User: This site on a SnoaL-like domain-containing protein from Actinomycetes mixes small nonpolar side chains with closely spaced acids and arginines. How does an antibody Fv cover the former while accommodating both kinds of charge?

Target: MTDAVTDAPTQQTAEAEVTAVVVAMYRALGDRAAFDAHLHPEITIWESDADALLHGLTALDELRDVRRERGADGPAPTSVGPEEIRADVWGDVAVVRYLLRATFPAPTADERFRVTDVLRREQTWRIVHHHAEKLA

Starting design: VH: QVQLVQSGAEVKKPGSSVKVSCKASGYTLSDHNIHWVRQAPGQGLEWMGIIKPVSSITYYNQRFKGRVTITADESTSTAYMELSSLRSEDTAVYYCARIDFYEEAFAYWGQGTLVTVSS VL: DIVMTQTPLSLSVTPGQPASISCRSSQSFSRSSRIPLLHWYLQKPGQSPQLLIYKASKRASGVPDRFSGSGSGTDFTLKISRVEAEDVGVYYCMQGLELSLTFGQGTKLEIK

Predicted complex (target, then binder):
């Protein structure tokens, strides 16, 4: 394997790029088309509030509808964002791990999740697998 | 109160570029995306692209790929749209717009910037 | 891209009479049929567009209850129960489901 002086700046750029994707993805809640543009159409998802592995954006949208029905009586989050982000990149594949924090108006406590995202670079970096585990 | 205030009208020659600004107030620019939409005279609305100011990530309508550049400057709370290689059919009113979290729709629009491209 | 097709493109309505505008998408909102990301905007003469109806049927803040939206799948409708002079302008539907975001061609409403 060649020592890649030319790869080192590309590697750091790739790590910064995938970190920026994860940050930007959560920043504008409600901008769903812009959120989903970071998702691969064939994404698979483990969510803490669904028992089965979700396949694709259709399954995700069905879960979103269920969540909105369940949340009709509760407050919406005031922010959702990643913390303590760690990105690793191997060619066109990346793994990003972070704590996801959702904050709510008082007195509702914050919710926190351990998240692992697997990304692939085609034209852009897109999430191909998302795993979220809610913390107690 | 959320406001989007755009730069004034411009007259440009074919082949030149234009850069329209959109200053956001009433919220932190990096907390939301800025979209750009244009409207040619007597025509409908056409989405041009989006910037995520927090990371400077952009997506463009393929019809404009290569000619549109959207940027943001957090320090001045201002987003910009630059359209290059102007043609007469680029004569339009250019709007910036922002999605609202709850409605998931364009609740906030700039006042529009008329760009006239004429030889 | 998802193509949004409005009908009619123009209508002239006597004050106090109802109006109905249809919007059809080239792709189903079947990803989520309960809450379609289909929005309606009104652009009054000389003004920026303003949000009128979001998520197919919900009125934006300050919008009178004579405006209503309905529909699912590919077919959506905006209705005005009693048209008033202030309703003059161009009505656009928009899909918020995927980038590029796309609008219908617009329906110009005039008072007769």
């Amino acid at each position: 394997m060649t020592d890649a002086v030319t790869d080192a700046p590309t590697q750091q750029t790739a790590e910064a790029e995938v970190t920026a994707v994860v940050v930007a993805m959560y920043r504008a809640l409600g901008d769903r088309a812009a959120f989903d543009a970071h998702l691969h159409p064939e994404i698979t998802i483990w969510e803490s509030d669904a028992d089965a592995l979700l396949h694709g954006l259709t399954a995700l949208d069905e879960l979103r509808d269920v969540r909105r029905e369940r949340g009709a009586d509760g407050p919406a989050p005031t922010s959702v964002g990643p913390e303590e982000i760690r990105a690793d990149v191997w060619g066109d594949v990346a793994v990003v791990r972070y704590l996801l924090r959702a904050t709510f108006p008082a007195p509702t406590a914050d919710e926190r999740f351990r998240v692992t995202d697997v990304l692939r670079r085609e034209q852009t970096w897109r999430i191909v697998h998302h795993h979220a585990e809610k913390l107690a | 109160q959320v406001q989007l205030v755009q730069s004034g009208a411009e007259v440009k020659k074919p082949g030149s570029s234009v850069k329209v600004s959109c200053k956001a107030s009433g919220y932190t620019l990096s907390d939301h995306n800025i979209h750009w939409v244009r409207q040619a005279p007597g025509q409908g609305l056409e989405w041009m692209g989006i910037i995520k100011p927090v990371s400077s990530i952009t997506y463009y309508n393929q019809r404009f790929k290569g000619r549109v550049t959207i940027t943001a400057d957090e320090s001045t709370s201002t987003a910009y749209m630059e359209l290059s290689s102007l043609r007469s059919e680029d004569t339009a009113v250019y709007y910036c717009a922002r999605i609202d979290f709850y409605e998931e729709a364009f609740a906030y629009w700039g006042q529009g910037t008329l760009v006239t491209v004429s030889s | 891209d998802i193509v949004m097709t409005q009908t009619p493109l123009s209508l002239s309505v006597t004050p106090g009479q109802p109006a109905s505008i249809s919007c059809r998408s080239s792709q189903s909102f079947s990803r989520s049929s309960r809450i379609p990301l289909l929005h309606w905007y009104l652009q009054k003469p000389g003004q920026s567009p303003q949000l009128l109806i979001y998520k197919a049927s919900k009125r934006a803040s300050g919008v009178p209850d004579r405006f209503s939206g309905s529909g699912s799948g590919t077919d959506f409708t905006l209705k005005i129960s009693r048209v008033e002079a202030e309703d003059v302008g161009v009505y656009y539907c928009m899909q918020g489901l995927e980038l590029s975001l796309t609008f219908g061609q617009g329906t110009k409403l005039e008072i007769k």

Advisor: It must match shape and charge locally, since burying a charge without a partner is costly. All structures and binding effects here are predicted, not measured. Numbering is sequential along each chain, and binder residues are marked VH or VL.

User: The first trial puts methionine in place of VH Glu104 and proline in place of VL Leu99. The glutamate touches target Gly30 and forms salt bridges with target Arg32 and Arg68; the leucine meets target Ala33. Weaker or stronger?

Advisor: Far weaker, by prediction. No reliable bound arrangement emerges. Lost salt bridges are a plausible cause, but proline could also distort its loop.

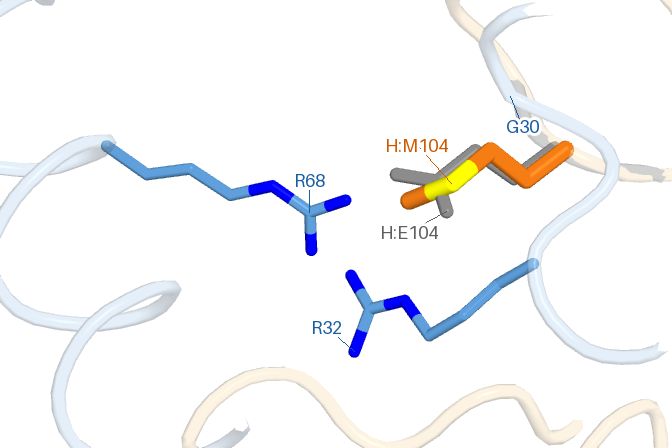
Methionine in place of VH Glu104, overlaid on the earlier pose by target Gly30, Arg32 and Arg68 (old side chain gray, new orange, target blue). These views use one predicted model apiece and draw its polar contacts as dashes; the text follows the consensus of the predictions, so the two can differ.

User: Does glutamine in place of VH Glu104, the partner of those arginines, give the target a stronger binder than the running best?

Advisor: No, a much weaker one is predicted, with no dependable pose. Glutamine keeps roughly the same shape, so the negative charge appears to matter.

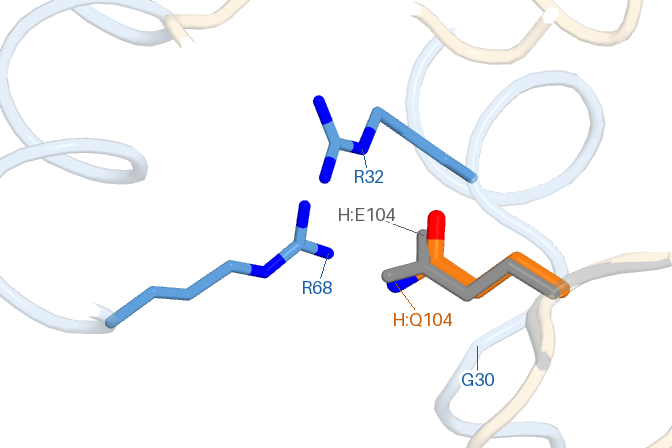
Glutamine in place of VH Glu104, overlaid on the earlier pose by target Gly30, Arg32 and Arg68.

User: Take glycine in place of VH Val54, with asparagine in place of both VL Ser32 and VL Ser33. The valine lies against target Val23, Ala24 and Arg27. Only the first serine engages, touching target Asp61 and hydrogen-bonding to target Asp65. Would ordering this give me a better binder?

Advisor: No, a worse one is expected. Both contacting positions now merely graze the target, and either loss could be responsible.

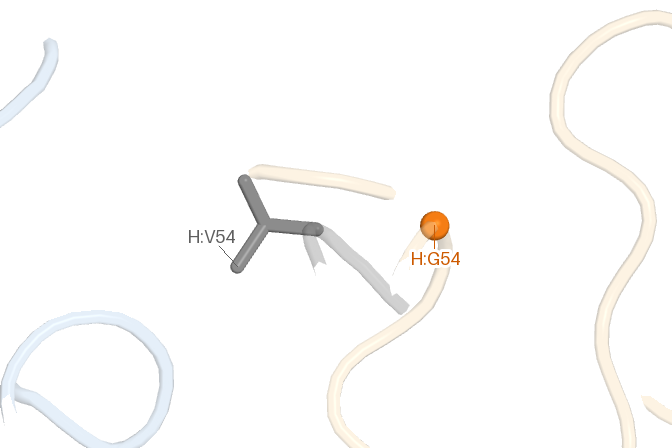
Glycine in place of VH Val54, with the old binder overlaid on the new pose.

User: In which direction do glutamine in place of that same VH Val54 and aspartate in place of VL Leu37, which rests against target Arg32, push binding?

Advisor: Downward, in the model. The glutamine hydrogen-bonds to target Arg27, and the aspartate pairs with target Arg32 but sits near target Asp61. Repulsion and lost nonpolar contact may outweigh the new bonds.

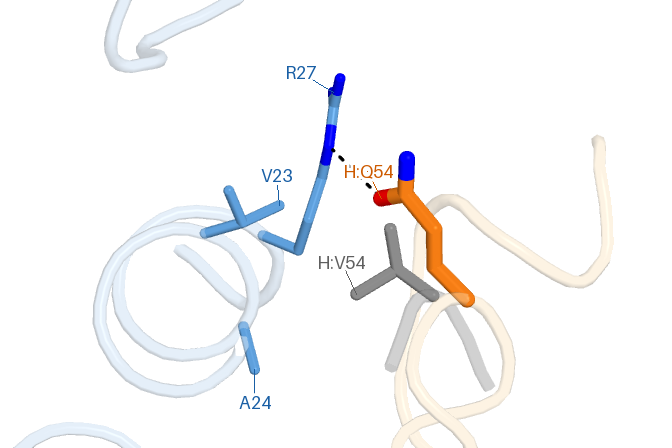
Glutamine in place of VH Val54, with target Val23, Ala24 and Arg27.

User: Classify binding with leucine in place of VH Ile99, arginine in place of VH Tyr102 and serine in place of VH Glu104. The originals contact target Asp31, Ala76 and the arginine pair, respectively.

Advisor: Sharply decreased, as computed, with no trustworthy pose. Losing the glutamate's charge could suffice, so the other replacements cannot be judged.

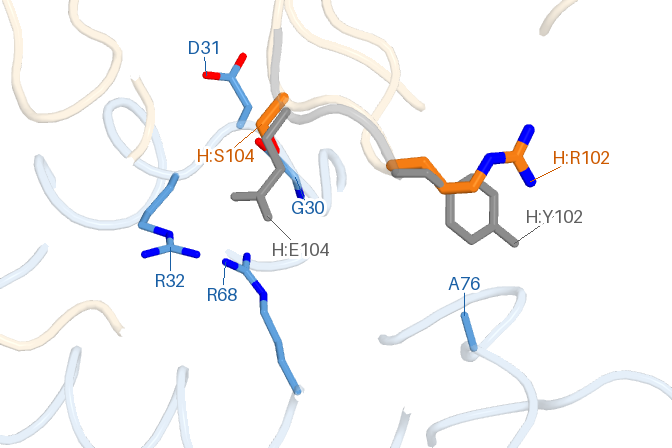
Serine in place of VH Glu104 and arginine in place of VH Tyr102, overlaid on the earlier pose by target Arg32, Arg68 and Ala76.

User: Consider phenylalanine in place of VH Asp31, arginine in place of VH Lys52 and leucine in place of VH Phe101. On the target, the aspartate brushes Arg27 and Ala28, the lysine hydrogen-bonds to His38 and the Ala24 and Ala34 backbones, and the old ring covers Leu29, Ala76 and Pro77. Up, down or flat?

Advisor: Down, the prediction says. The new phenylalanine meets target Arg27 and the arginine keeps most of the lysine's contacts, but the leucine reaches only target Leu29. VH Tyr59 also loses target Ala37 and His38. Reduced coverage may explain the decline.

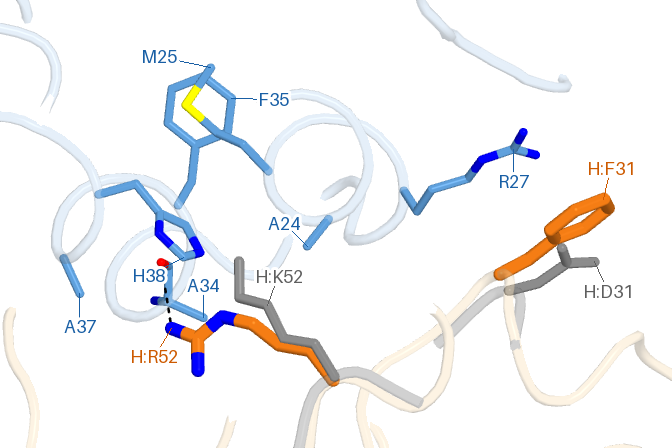
Arginine in place of VH Lys52 and phenylalanine in place of VH Asp31, with target Ala24, Arg27, Ala34 and His38.

User: Weaker or stronger: aspartate in place of the salt-bridging VH Glu104, arginine in place of the noncontacting VL Ser33, and glutamine in place of VL Leu97, which skims target Ala33 and Asp61?

Advisor: Much weaker in the prediction, with no convincing placement. Aspartate keeps the charge but may be too short to bridge both arginines, though its companions could also be responsible.

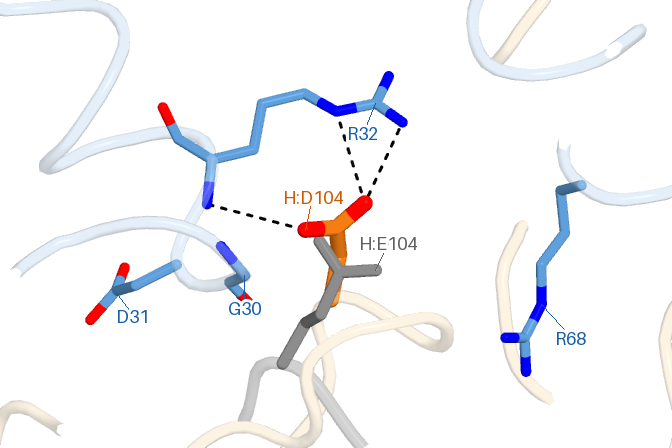
Aspartate in place of VH Glu104, with target Gly30, Arg32 and Arg68.

User: Check whether isoleucine in place of VL Leu37, against target Arg32, makes a stronger partner.

Advisor: No, a roughly equivalent one is predicted, so leucine stays. Isoleucine keeps that contact, suggesting that either nonpolar shape suits the arginine's hydrocarbon stem.

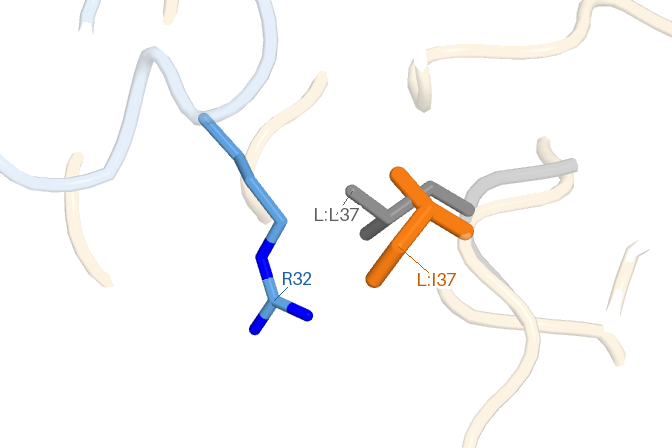
Isoleucine in place of VL Leu37, with target Arg32.

User: Would ordering tyrosine in place of VL Arg31 give me a better binder? The arginine forms salt bridges with target Asp36 and Asp61 and touches target Leu57 and Thr58, though target Arg64 is close.

Advisor: No, a worse one, as modelled. Tyrosine retains only target Thr58. Contacts gained by VH apparently cannot repay the lost salt bridges.

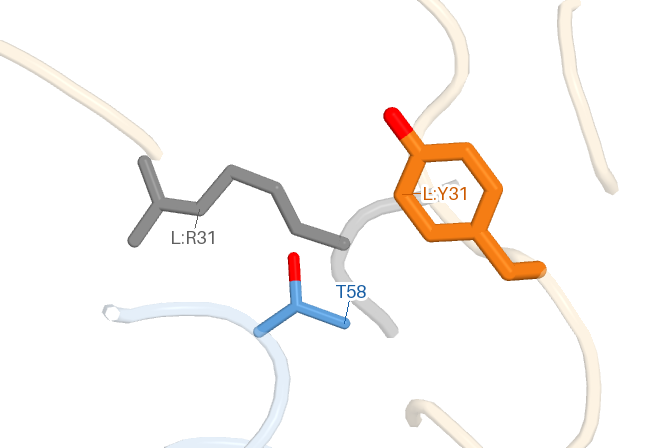
Tyrosine in place of VL Arg31 by target Thr58, with the old binder overlaid on the new pose.

User: Which way does isoleucine in place of VL Leu99, which sits on target Ala33, push binding?

Advisor: Steeply downward, by prediction. Isoleucine touches target Ala33 and Ala34, while VH gains some contacts and loses others. Branching nearer the backbone might shift the fit, but the contacts do not explain so large a drop.

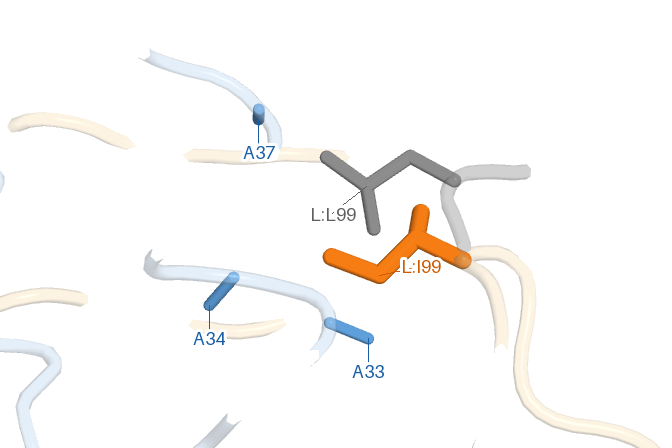
Isoleucine in place of VL Leu99, with target Ala33, Ala34 and Ala37.

User: Classify the effect of lysine in place of VL Ser32 and serine in place of VL Leu37. The old serine contacts target Asp61 and Asp65, and the leucine target Arg32.

Advisor: Predicted binding is greatly decreased, and the pose is uncertain. Lysine may be too bulky despite the nearby acids, or serine too small to support the arginine.

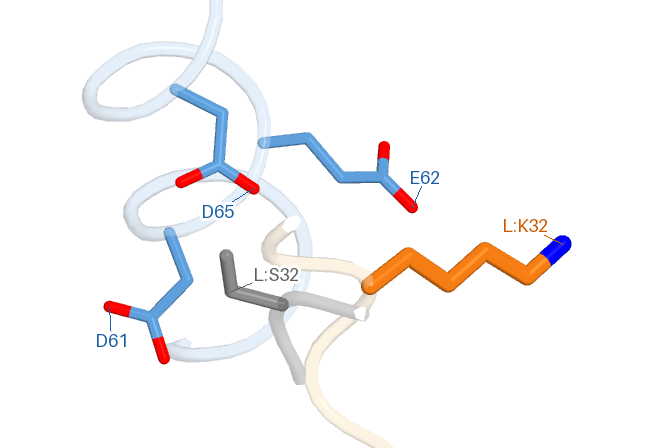
Lysine in place of VL Ser32, overlaid on the earlier pose by target Asp61, Glu62 and Asp65.

User: Up, down or flat: histidine in place of VH Lys52, serine in place of VH Asp100 and leucine in place of VL Phe29? Only the lysine has steady contacts, with target Ala24, Ala34 and His38.

Advisor: Up, as computed, and this succeeds the starting design as the running best. On the target, histidine settles against Val23, Ala24 and Arg27, and serine brushes Leu29 and Gly30. VH Phe101 and Tyr102 gain target Arg68, while VH Val54 loses target Ala24 and Arg27. Repacking or shedding charges may help, but no replacement can be credited alone.

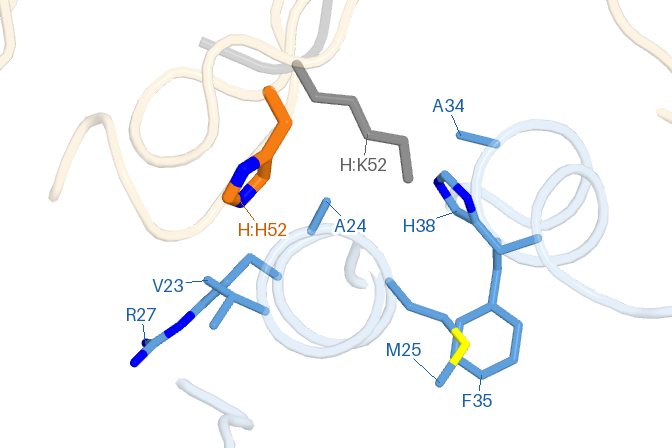
Histidine in place of VH Lys52, with target Val23, Ala24, Arg27 and His38.

User: Now take methionine in place of VH His32, histidine in place of VH Ile50 and aspartate in place of VL Arg34. On the target, the old histidine touches Leu29, the isoleucine grazes Asp31 and Ala34, and the arginine pairs with Glu69. Weaker or stronger?

Advisor: Far weaker in the model, without a reliable pose. Turning a salt bridge into two facing acids is a likely contributor.

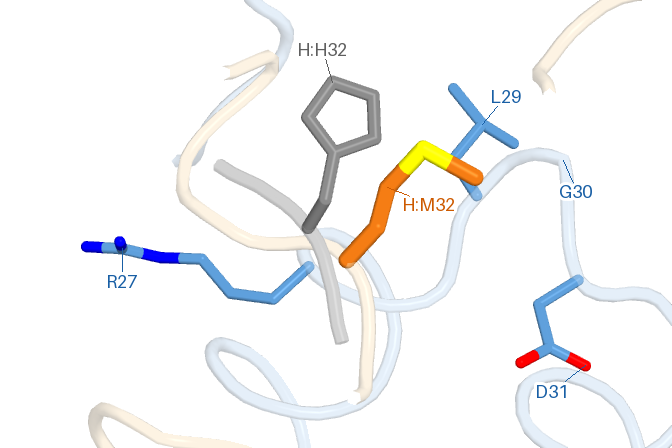
Methionine in place of VH His32, with target Arg27, Leu29, Gly30 and Asp31.

User: Do asparagine in place of VH His35 and serine in place of VH Ile57 make a stronger partner than the running best? The histidine hydrogen-bonds to target Asp31; the isoleucine lies against target Ala20 and His38.

Advisor: No, a far weaker one is expected, and its placement is unresolved. Both side chains shrink and may fall short of their partners.

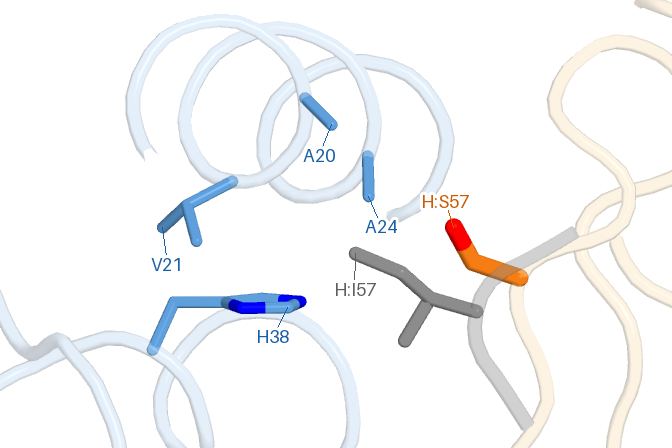
Serine in place of VH Ile57, with target Ala20, Val21, Ala24 and His38.

User: Would I get a better binder by ordering tyrosine in place of that VH His35, plus threonine in place of VL Lys55, which sits near the like charges of target Arg32 and Arg68?

Advisor: No, a worse one is predicted. Tyrosine keeps the hydrogen bond to target Asp31, but VH Asn33 loses its own. Threonine makes no steady contact, and VH Phe101 and Tyr102 stop packing against target Arg68. The larger ring may disturb its neighbors, though the replacements are not separated.

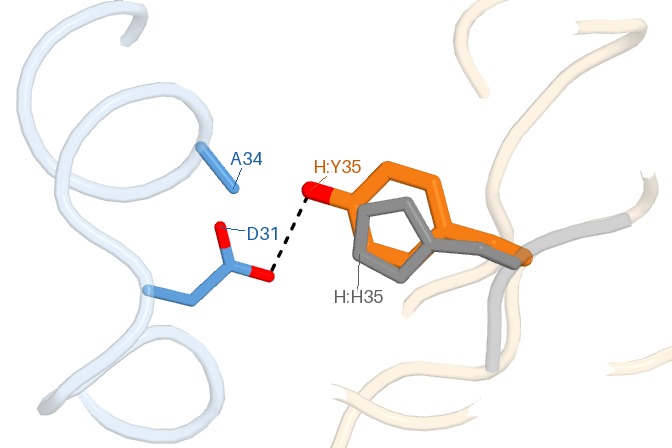
Tyrosine in place of VH His35, with target Asp31 and Ala34.

User: In which direction does alanine in place of VH Val54, now only skimming target Val23, push binding?

Advisor: Upward, by prediction, making this the running best. Alanine meets target Arg27, and hydrogen bonds form from VH Ser30 to that arginine, VH His52 to the target Val23 backbone, and between the VH Asp31 and target Leu29 backbones. A methyl group may allow a closer approach while keeping contact that glycine lacks. However, glycine and glutamine come with other replacements and with VH Lys52, so the comparison is loose.

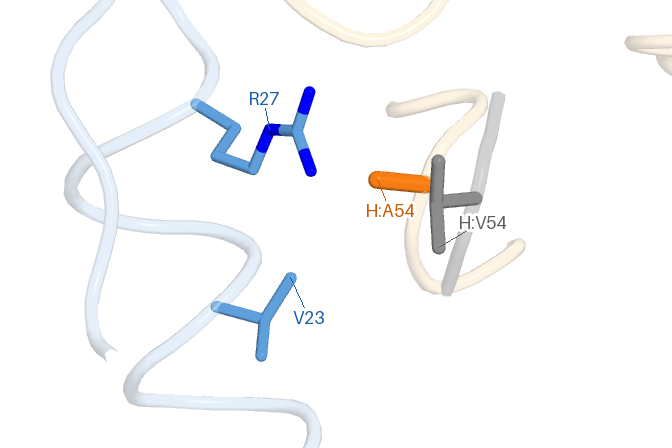
Alanine in place of VH Val54, with target Val23 and Arg27.

User: Classify binding with proline in place of VH Asn33 and tyrosine in place of VH Phe101. The asparagine hydrogen-bonds to target Asp31; the phenylalanine contacts target Leu29, Arg68, Ala76 and Pro77.

Advisor: Increased, as modelled, and both are kept. Proline rests on target Ala28 and Asp31, and tyrosine keeps the ring's partners except target Arg68. VH His52 gains target Ala34 and His38, while the new hydrogen bonds of VH Ser30 and Asp31 disappear. Better packing may outweigh those losses, with either replacement responsible.

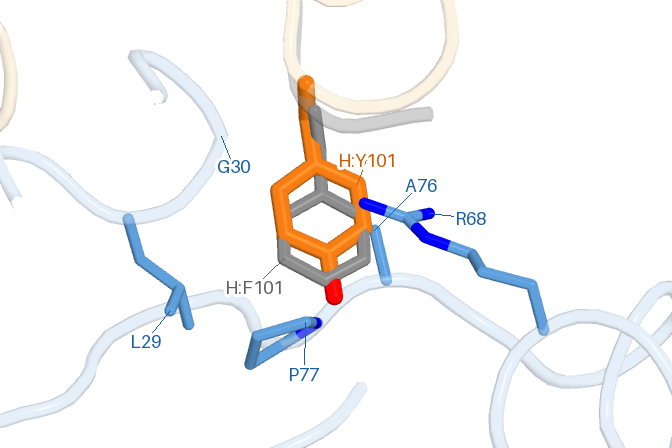
Tyrosine in place of VH Phe101, with target Leu29, Arg68, Ala76 and Pro77.

User: Which design is best overall?

Advisor: That one, predicted to bind far better than the start. It carries VH Pro33, His52, Ala54, Ser100 and Tyr101, plus VL Leu29.

Final design: VH: QVQLVQSGAEVKKPGSSVKVSCKASGYTLSDHPIHWVRQAPGQGLEWMGIIHPASSITYYNQRFKGRVTITADESTSTAYMELSSLRSEDTAVYYCARISYYEEAFAYWGQGTLVTVSS VL: DIVMTQTPLSLSVTPGQPASISCRSSQSLSRSSRIPLLHWYLQKPGQSPQLLIYKASKRASGVPDRFSGSGSGTDFTLKISRVEAEDVGVYYCMQGLELSLTFGQGTKLEIK

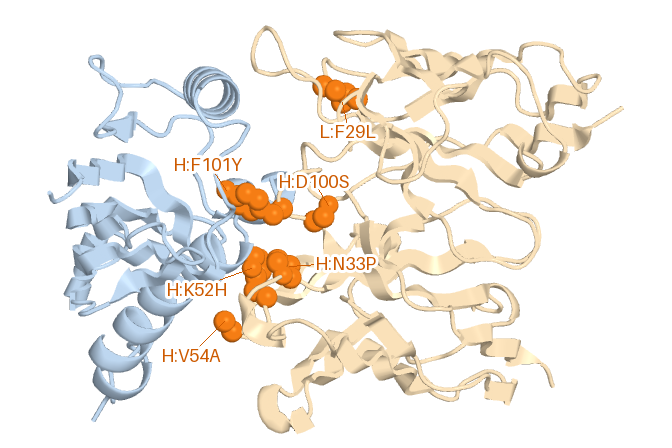
The final complex, target pale blue and binder pale orange, with side chains that differ from the start as orange spheres.

User: What does this target want from a binder?

Advisor: The predictions favor matched charges, most clearly glutamate at VH 104 for target Arg32 and Arg68, and arginine at VL 31 for target Asp36 and Asp61. Single replacements also support leucine at VL 99, leucine or isoleucine at VL 37, and a small alanine at VH 54 alongside VH His52.

Less certainly, combined trials favor arginine at VL 34 facing target Glu69, proline at VH 33 and histidine at VH 35 around target Asp31, histidine at VH 52 and isoleucine at VH 57 by target His38, and an aromatic ring at VH 101 across target Leu29, Ala76 and Pro77.

They argue against removing those salt bridges, placing an acid beside a target acid, and assuming that a swap as modest as leucine to isoleucine is harmless everywhere.